The surface of SdhE, an FAD assembly factor from Gammaproteobacteria, posed a problem of mixed chemistry. Its helices and loops set leucines and tryptophans among many acidic side chains, so a binder had to cover nonpolar patches without burying carboxylates that lacked a partner.

The target sequence was: MRELDRLLERWLEQGWRASPTDEREAFLRLLDSEDDRLWKWFLGHERSDDPQVDALVQRIRSLPH

The starting antibody Fv was: VH: QVQLVQSGAEVKKPGASVKVSCKASGYTPRLNLINWMRQAPGQGLEWMGWILLSGTFTKYADKFQGRVTFTLDTSISTAYMELSRLRSDDTAVYYCARRNIHQPPGFLYWGQGTLVTVSS VL: DVVMTQSPLSLPVTLGQPASISCRSSQSKTGQSAFGRMHWYLQKPGQSPQLLIYKVKIRASGVPDRFSGSGSGTDFTLKISRVEAEDVGVYYCMQKFNFALTFGQGTKLEIK

Backbone model:
């Protein structure tokens, strides 16, 4: 759980200023998702059915450490 | 466990503003939502909106848009709700409630409530 | 927006008897379903609300098995198989949609 929090917080600090409106809205939909699905998406075990959410998840997973 | 401790009761005159604090203790990830609700005497629960503890996003219920403001002081893990241009029908107990995005959507951890009385 | 309609609003019950509370969700705007997003809370006198049932039918930790939830589509029910004195309070259904929380009007359960 802490690892997912840190990854998402990093995106908020590094990526959101460059994000277009539709990507920001996709982030809100991502936050409204059930927590067990969030974890599966970020571990790469499952993909979101929402293409904009999926694209955002992949972008967040690719952020530099 | 996370606990939410709210500020004490307040008495206000119509036209004034009130600011209610909600302090979170324990582990408080910045991806927690702090919801605000109120409950007028003898009435049901009414959602006012939320703030993400990162400070990045807020949402206000349409009824309160323009009168309510949510703010944070992250250094002391405290969220604030300020309601302006108070009317007598704003008399209510105001609650904050925390939701972690990693928990099922129905899991809210409620503060103890803050009575705000608006009277002339 | 979503409206949650509870019935009854007042529910006097004899100890040991069953109780049933209904909640109906109005038409959603977009992307909509109430299924899996309906939750039940109890607010005991002088206390903050407490979660009883989430996702229609799952009991929260520590909730006795005399409480059960059911429903489909827009119609949902909370049942108490045998009412005890500690069950007194106001019961709320709640739906979360697009981060907004909508509560029913509440059902006040009291012992007759």
């Amino acid at each position: 759980m802490r690892e997912l929090d840190r990854l998402l917080e990093r995106w908020l600090e590094q990526g959101w200023r460059a994000s277009p409106t539709d990507e920001r809205e996709a982030f809100l939909r991502l936050l409204d998702s059930e927590d067990d699905r969030l974890w599966k998406w970020f571990l790469g075990h499952e993909r979101s059915d929402d293409p904009q959410v999926d694209a955002l998840v992949q972008r967040i997973r690719s952020l530099p450490h | 466990q996370v606990q939410l401790v709210q500020s004490g009761a307040e008495v206000k005159k119509p036209g004034a503003s009130v600011k209610v604090s909600c302090k979170a203790s324990g582990y408080t990830p910045r991806l927690n939502l702090i919801n605000w609700m109120r409950q007028a005497p003898g009435q049901g629960l009414e959602w006012m909106g939320w703030i993400l503890l990162s400070g990045t996003f807020t949402k206000y219920a349409d009824k309160f848009q323009g009168r309510v403001t949510f703010t944070l002081d992250t250094s002391i893990s405290t969220a604030y709700m300020e309601l302006s241009r108070l009317r007598s029908d704003d008399t209510a107990v105001y609650y904050c409630a925390r939701r972690n995005i990693h928990q099922p959507p129905g899991f809210l951890y409620w503060g103890q409530g803050t009575l705000v009385t608006v009277s002339s | 927006d979503v409206v949650m309609t509870q019935s009854p609003l007042s529910l006097p019950v004899t100890l040991g008897q069953p109780a049933s509370i209904s909640c109906r969700s109005s038409q959603s705007k977009t992307g909509q379903s109430a299924f899996g997003r309906m939750h039940w809370y109890l607010q005991k006198p002088g206390q903050s609300p407490q979660l009883l049932i989430y996702k229609v039918k799952i009991r929260a930790s520590g909730v006795p098995d005399r409480f059960s939830g059911s429903g489909s589509g827009t119609d949902f029910t909370l049942k108490i198989s045998r009412v005890e004195a500690e069950d007194v309070g106001v019961y709320y259904c709640m739906q979360k949609f697009n981060f907004a929380l909508t509560f029913g009007q509440g059902t006040k359960l009291e012992i007759k």

Residues are numbered sequentially along each chain, not by an antibody convention. All structures and outcomes here were computed, and none was checked by experiment.

The first mutant carried heavy-chain R99F/H102P in CDR-H3. The starting design could not be placed reliably on the target, so the old residues had no known partners. When introduced into this binder, the pair was predicted to impair binding. The mutant could not be placed either, which left the loss unexplained.

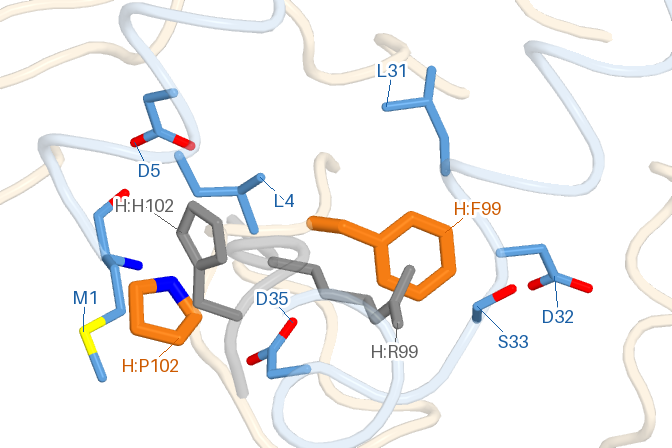
Heavy-chain R99F/H102P is shown near target D5, L31 and D32, with old side chains gray, new ones orange and target residues blue. In every panel, a dashed line is a polar contact in that particular model; the description keeps to bonds found in a majority of the models.

Heavy-chain F57V/I101L altered CDR-H2 and CDR-H3 of the starting design, again with the old contacts unknown. The predicted binding verdict was steady, and the pair was not kept. A binding mode did emerge, with V57 against target W16 and L28, and L101 grazing target L31, D35 and L38.

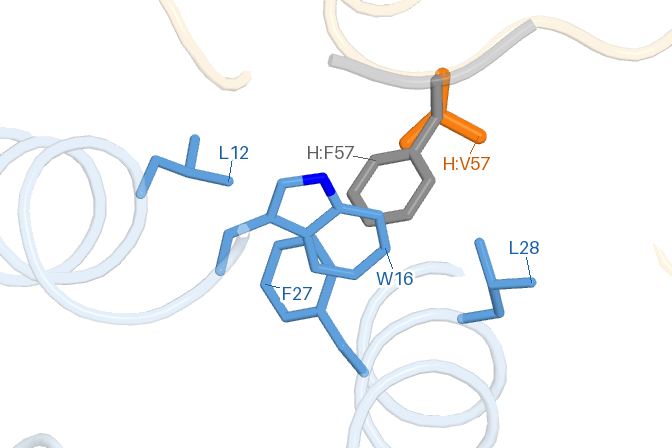
Heavy-chain F57V is shown with target L12, W16, F27 and L28.

Heavy-chain S54G removed a CDR-H2 side chain with no assignable partner. For this substitution, the computed verdict was neutral. The placement remained uncertain, and the starting design stood.

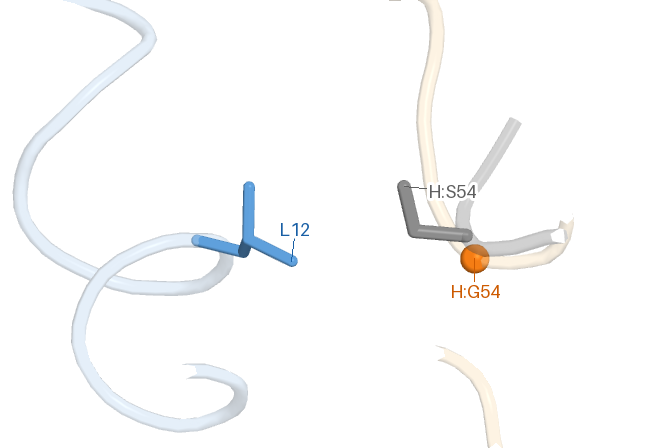
Heavy-chain S54G is shown beside target L12.

Light-chain R37Y replaced a CDR-L1 arginine whose contacts were likewise undefined. What it produced was tighter predicted binding, and it became the best design so far. In the now well-defined complex, Y37 lay against target E34 and hydrogen-bonded to target D36. Arginine might seem the natural match for these acids, but a rigid ring bearing a hydroxyl donor probably fitted their geometry better.

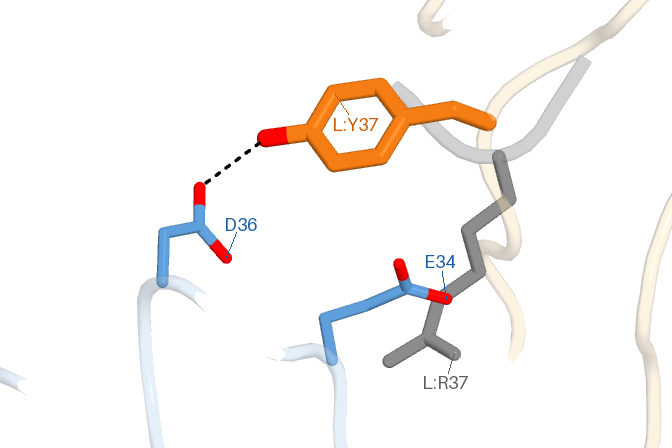
Light-chain R37Y is shown with target E34 and D36, the old binder overlaid on the new pose.

On that background came light-chain K96R/F99W in CDR-L3. K96 had formed salt bridges with target D32 and E34 and bonded to the D32 backbone, while F99 had covered target L28 and D32 and made a backbone hydrogen bond to the latter. The modelled consequence was that binding worsened, and the pair was dropped. No reliable placement survived, perhaps because one or both larger side chains crowded target D32.

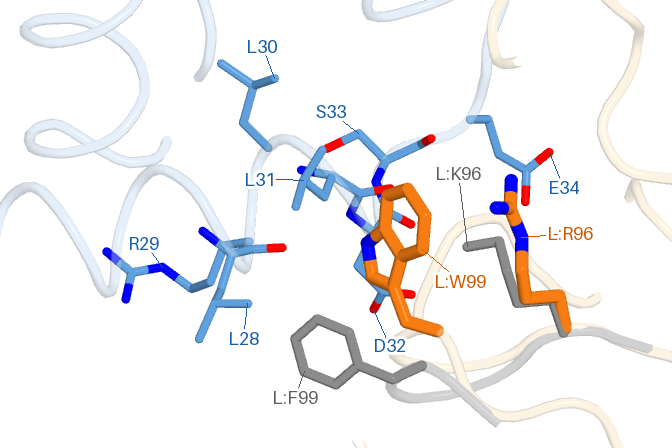
Light-chain K96R/F99W is overlaid on the earlier pose near target L28, D32 and E34.

Heavy-chain Q103Y changed a CDR-H3 glutamine that only brushed target D35. For the binder in complex with the target, this was predicted to be affinity-neutral, and it was not retained. The tyrosine rested on target M1, a chain-end contact that apparently added little.

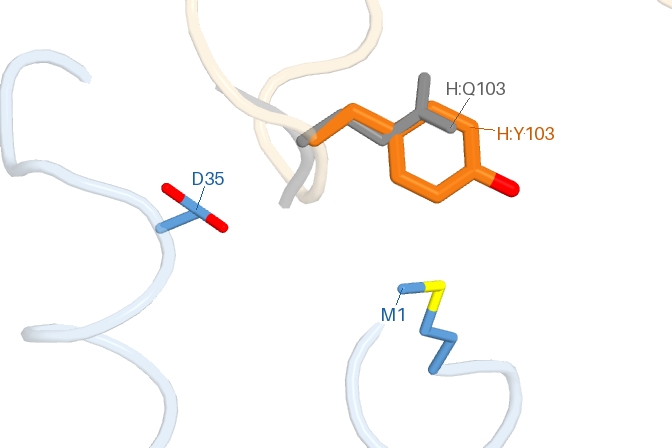
Heavy-chain Q103Y is shown with target M1 and D35.

Light-chain F35Y added a hydroxyl to a CDR-L1 ring that just reached target E34. Once introduced, it had no appreciable effect on predicted binding and was left behind. The tyrosine found no consistent partner, suggesting a peripheral position.

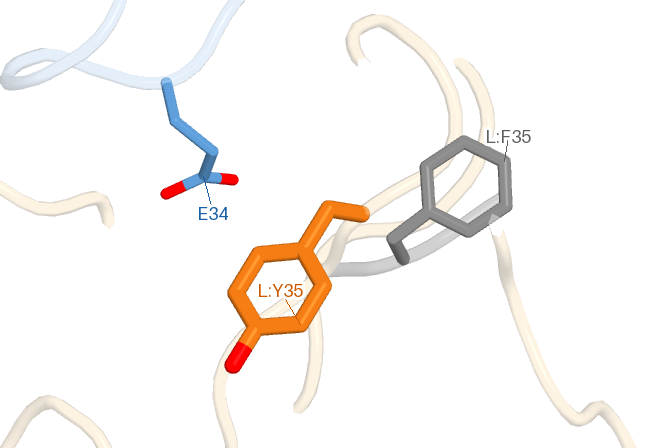
Light-chain F35Y is shown beside target E34.

Heavy-chain P104R replaced a CDR-H3 proline that sat against target D35. The computed verdict was worsened binding, so proline stayed. The complex was no longer well defined, and the proline's compact shape or its restraint on the loop may have mattered more than an opposite charge.

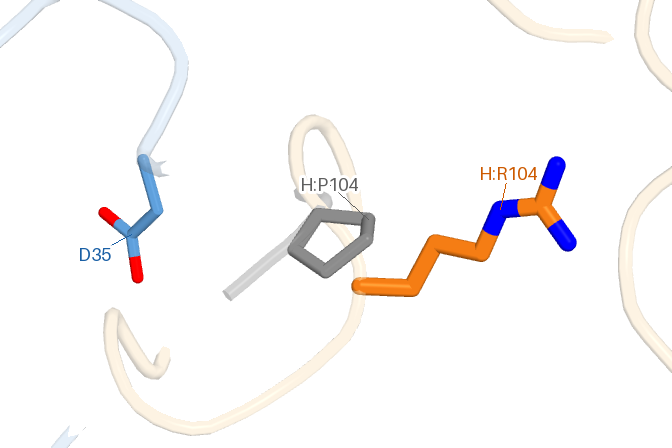
Heavy-chain P104R is shown beside target D35.

Heavy-chain L52I moved the branch point of a CDR-H2 side chain in marginal contact with target L31. Here the predicted verdict was unfavorable, and leucine was retained. The mutant had no dependable binding mode. Branching next to the backbone may have disturbed the loop, since the slight original contact did not explain the loss.

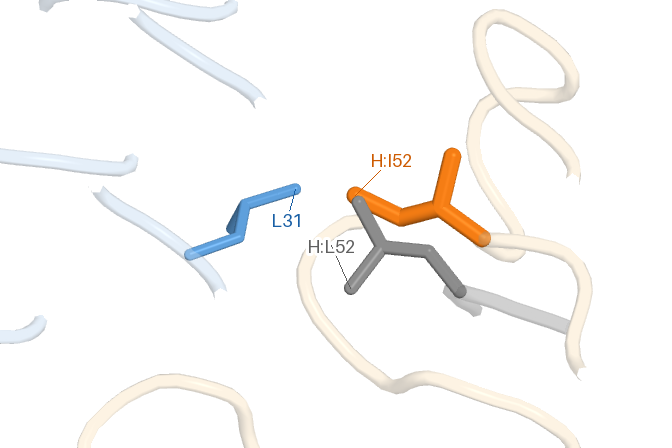
Heavy-chain L52I is shown beside target L31.

Heavy-chain G55T/F57V changed two CDR-H2 residues. G55 had no lasting contact, whereas F57 lay against target W16, F27 and L28. What the pair produced was tighter modelled binding, and it joined light-chain R37Y in the best design so far. T55 now met target W16, which heavy-chain T56 released, and V57 kept target W16 and L28 but not F27. Two compact, branched side chains may have fitted around the tryptophan better, though neither substitution was tested alone.

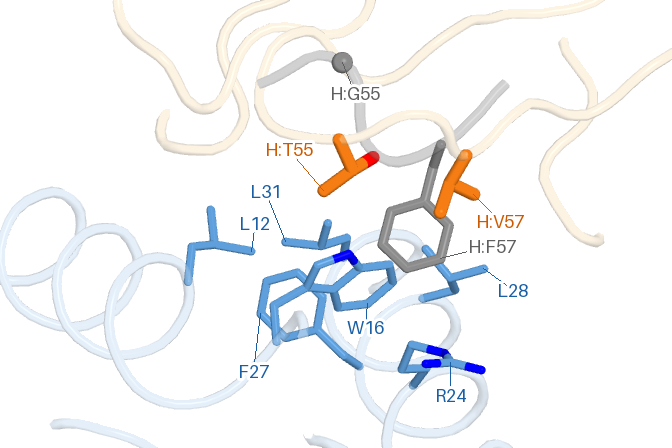
Heavy-chain G55T/F57V is shown around target W16, F27 and L28.

Next came heavy-chain S54F/P104V, where the serine had skimmed target L12 and the proline had rested on target D35. The predicted consequence was that binding worsened, and both were discarded. F54 gained packing against target L12 and E13, but V104 scarcely reached target D35. Heavy-chain L52 also left target L31, and light-chain K96 lost its salt bridge to target E34. A need for the proline would fit both this mutant and P104R, although the phenylalanine could have contributed.

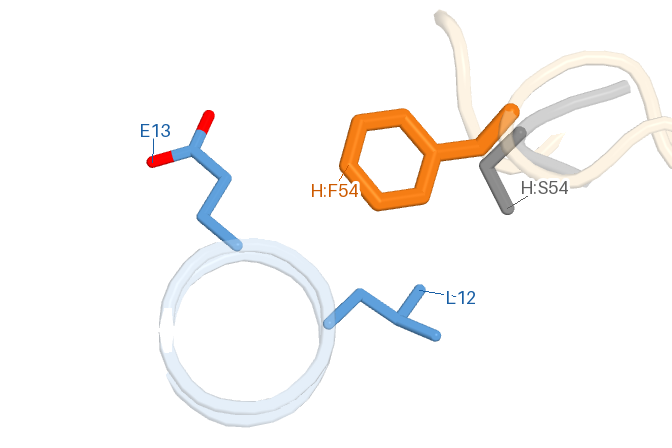
Heavy-chain S54F is shown with target L12 and E13.

Heavy-chain P105Y replaced the neighboring CDR-H3 proline, which lay against target E34. In the complex, this was predicted to be a strongly affinity-enhancing change, and it was carried into the best design so far. Y105 covered target D32 and E34, hydrogen-bonding to the former through its side chain and the latter through its backbone. Light-chain Q32 gained packing and a backbone hydrogen bond with target D49, and light-chain S33 bonded to the target R29 backbone, although light-chain K96 lost its salt bridge to target E34. The tyrosine probably gave the acids both a surface and donors while helping CDR-L1 settle.

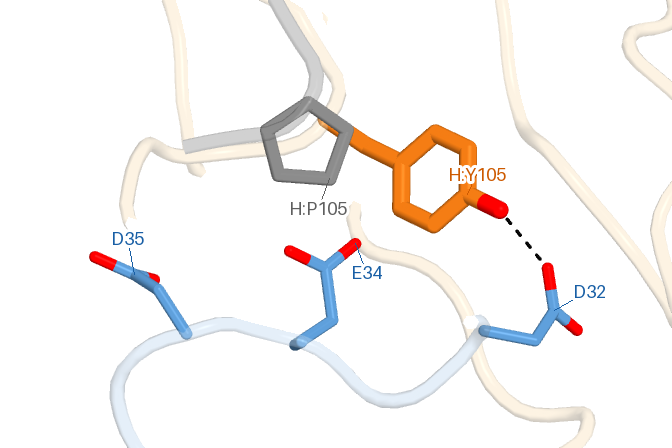
Heavy-chain P105Y is shown with target D32, E34 and D35.

Heavy-chain L31T was then combined with light-chain F35Y. The CDR-H1 leucine had nestled among target D5, L8, E9 and L12, while the phenylalanine grazed target E34. Introduced together, they were predicted to impair binding severely and were rejected. T31 hydrogen-bonded to target D5 and still met E9, but lost both target leucines, while Y35 remained marginal. Contacts also shifted elsewhere, with heavy-chain I101 reaching target L8 and heavy-chain L52 leaving target L31. Because F35Y alone had been neutral on an earlier background, the lost leucine packing was the likelier cause.

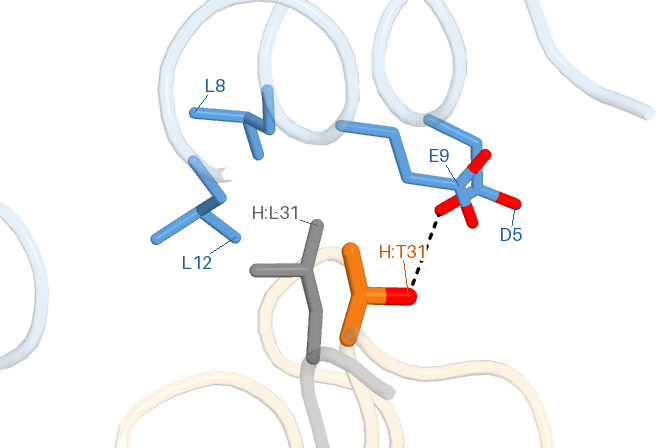
Heavy-chain L31T is shown with target D5, L8, E9 and L12.

Light-chain F99V shrank a residue that spanned target L28, R29 and D32 and bonded to D32 through its backbone. The predicted verdict was greatly worsened binding, so phenylalanine stayed. Valine kept only the contacts with target D32, and light-chain S33 lost its hold on target R29 and S33. The ring's reach apparently both covered the helix and supported CDR-L1.

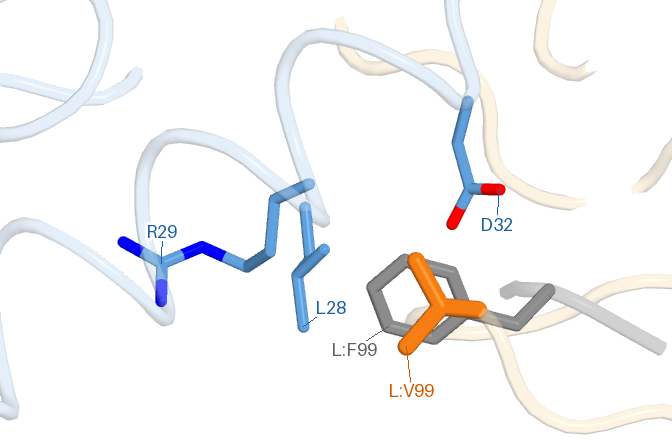
Light-chain F99V is shown with target L28, R29 and D32.

Heavy-chain R99W was paired with light-chain Q32H. The arginine had hydrogen-bonded to the target L31 backbone, and the glutamine had lain against target R37, W41 and D49, with backbone-mediated hydrogen bonds to D49. For this pair the computed verdict was strongly unfavorable, and it was dropped. The binder could no longer be placed reliably. Either ring might have disrupted the bonding of a flexible polar residue, but their effects could not be separated.

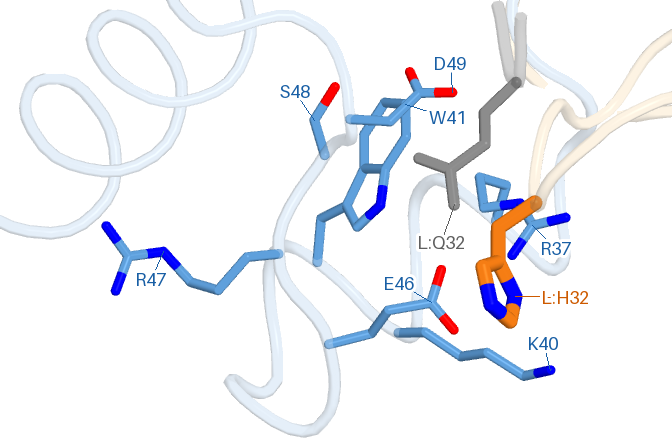
Light-chain Q32H is overlaid on the earlier pose near target R37, W41 and D49.

Light-chain Q32S/G36N shortened the same glutamine, with its hold on target R37, W41 and D49, and replaced a glycine that brushed target E34. What this produced was far weaker predicted binding, and it was not kept. S32 only grazed target R37, N36 remained marginal at target E34, and light-chain S33 lost target R29 and S33. Serine was probably too short, though losing glycine could also have reshaped the loop.

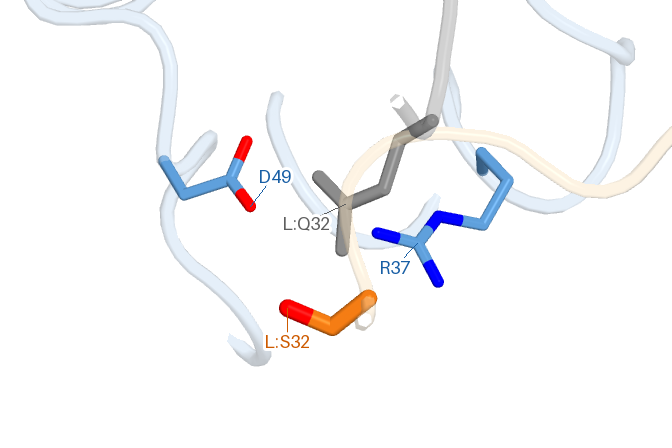
Light-chain Q32S is shown with target R37 and D49, the old binder overlaid on the new pose.

The best design overall combined light-chain R37Y with heavy-chain G55T/F57V/P105Y. It was predicted to bind far better than the start, with moderate confidence in its modelled interface.

Its sequence was: VH: QVQLVQSGAEVKKPGASVKVSCKASGYTPRLNLINWMRQAPGQGLEWMGWILLSTTVTKYADKFQGRVTFTLDTSISTAYMELSRLRSDDTAVYYCARRNIHQPYGFLYWGQGTLVTVSS VL: DVVMTQSPLSLPVTLGQPASISCRSSQSKTGQSAFGYMHWYLQKPGQSPQLLIYKVKIRASGVPDRFSGSGSGTDFTLKISRVEAEDVGVYYCMQKFNFALTFGQGTKLEIK

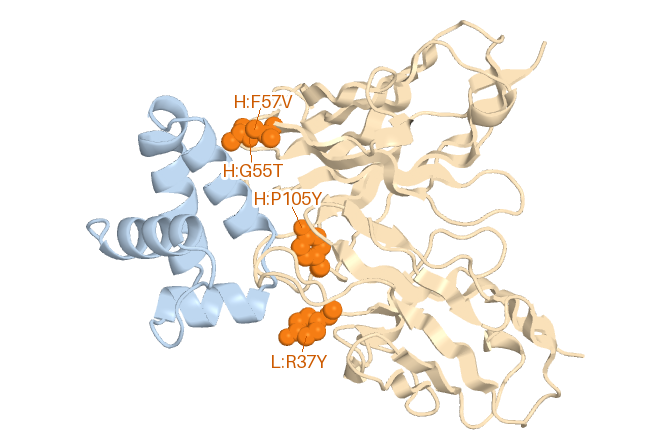
The final complex is shown with the target pale blue, the binder pale orange and the side chains that differ from the start as orange spheres.

The predictions favored meeting target D32, E34 and D36 with tyrosines at light-chain 37 and heavy-chain 105, which combined packing with hydrogen bonds. Salt bridges accompanied them, from light-chain K96 and K55 to target D32 and D35, and from heavy-chain R30 and K59 to target E13 and E25. On the nonpolar patches, the favored residues were leucine at heavy-chain 31 for target L8 and L12, the compact heavy-chain T55 and V57 pair for target W16, and phenylalanine at light-chain 99 for target L28. Long polar side chains at heavy-chain 99 and light-chain 32 appeared worth keeping, though they were only changed in pairs. The models argued against shrinking the hydrophobic anchors, enlarging light-chain K96 and F99 together, moving the branch of heavy-chain L52 or replacing heavy-chain P104. Even on this acidic surface, a positive charge near a carboxylate was not enough to improve predicted binding.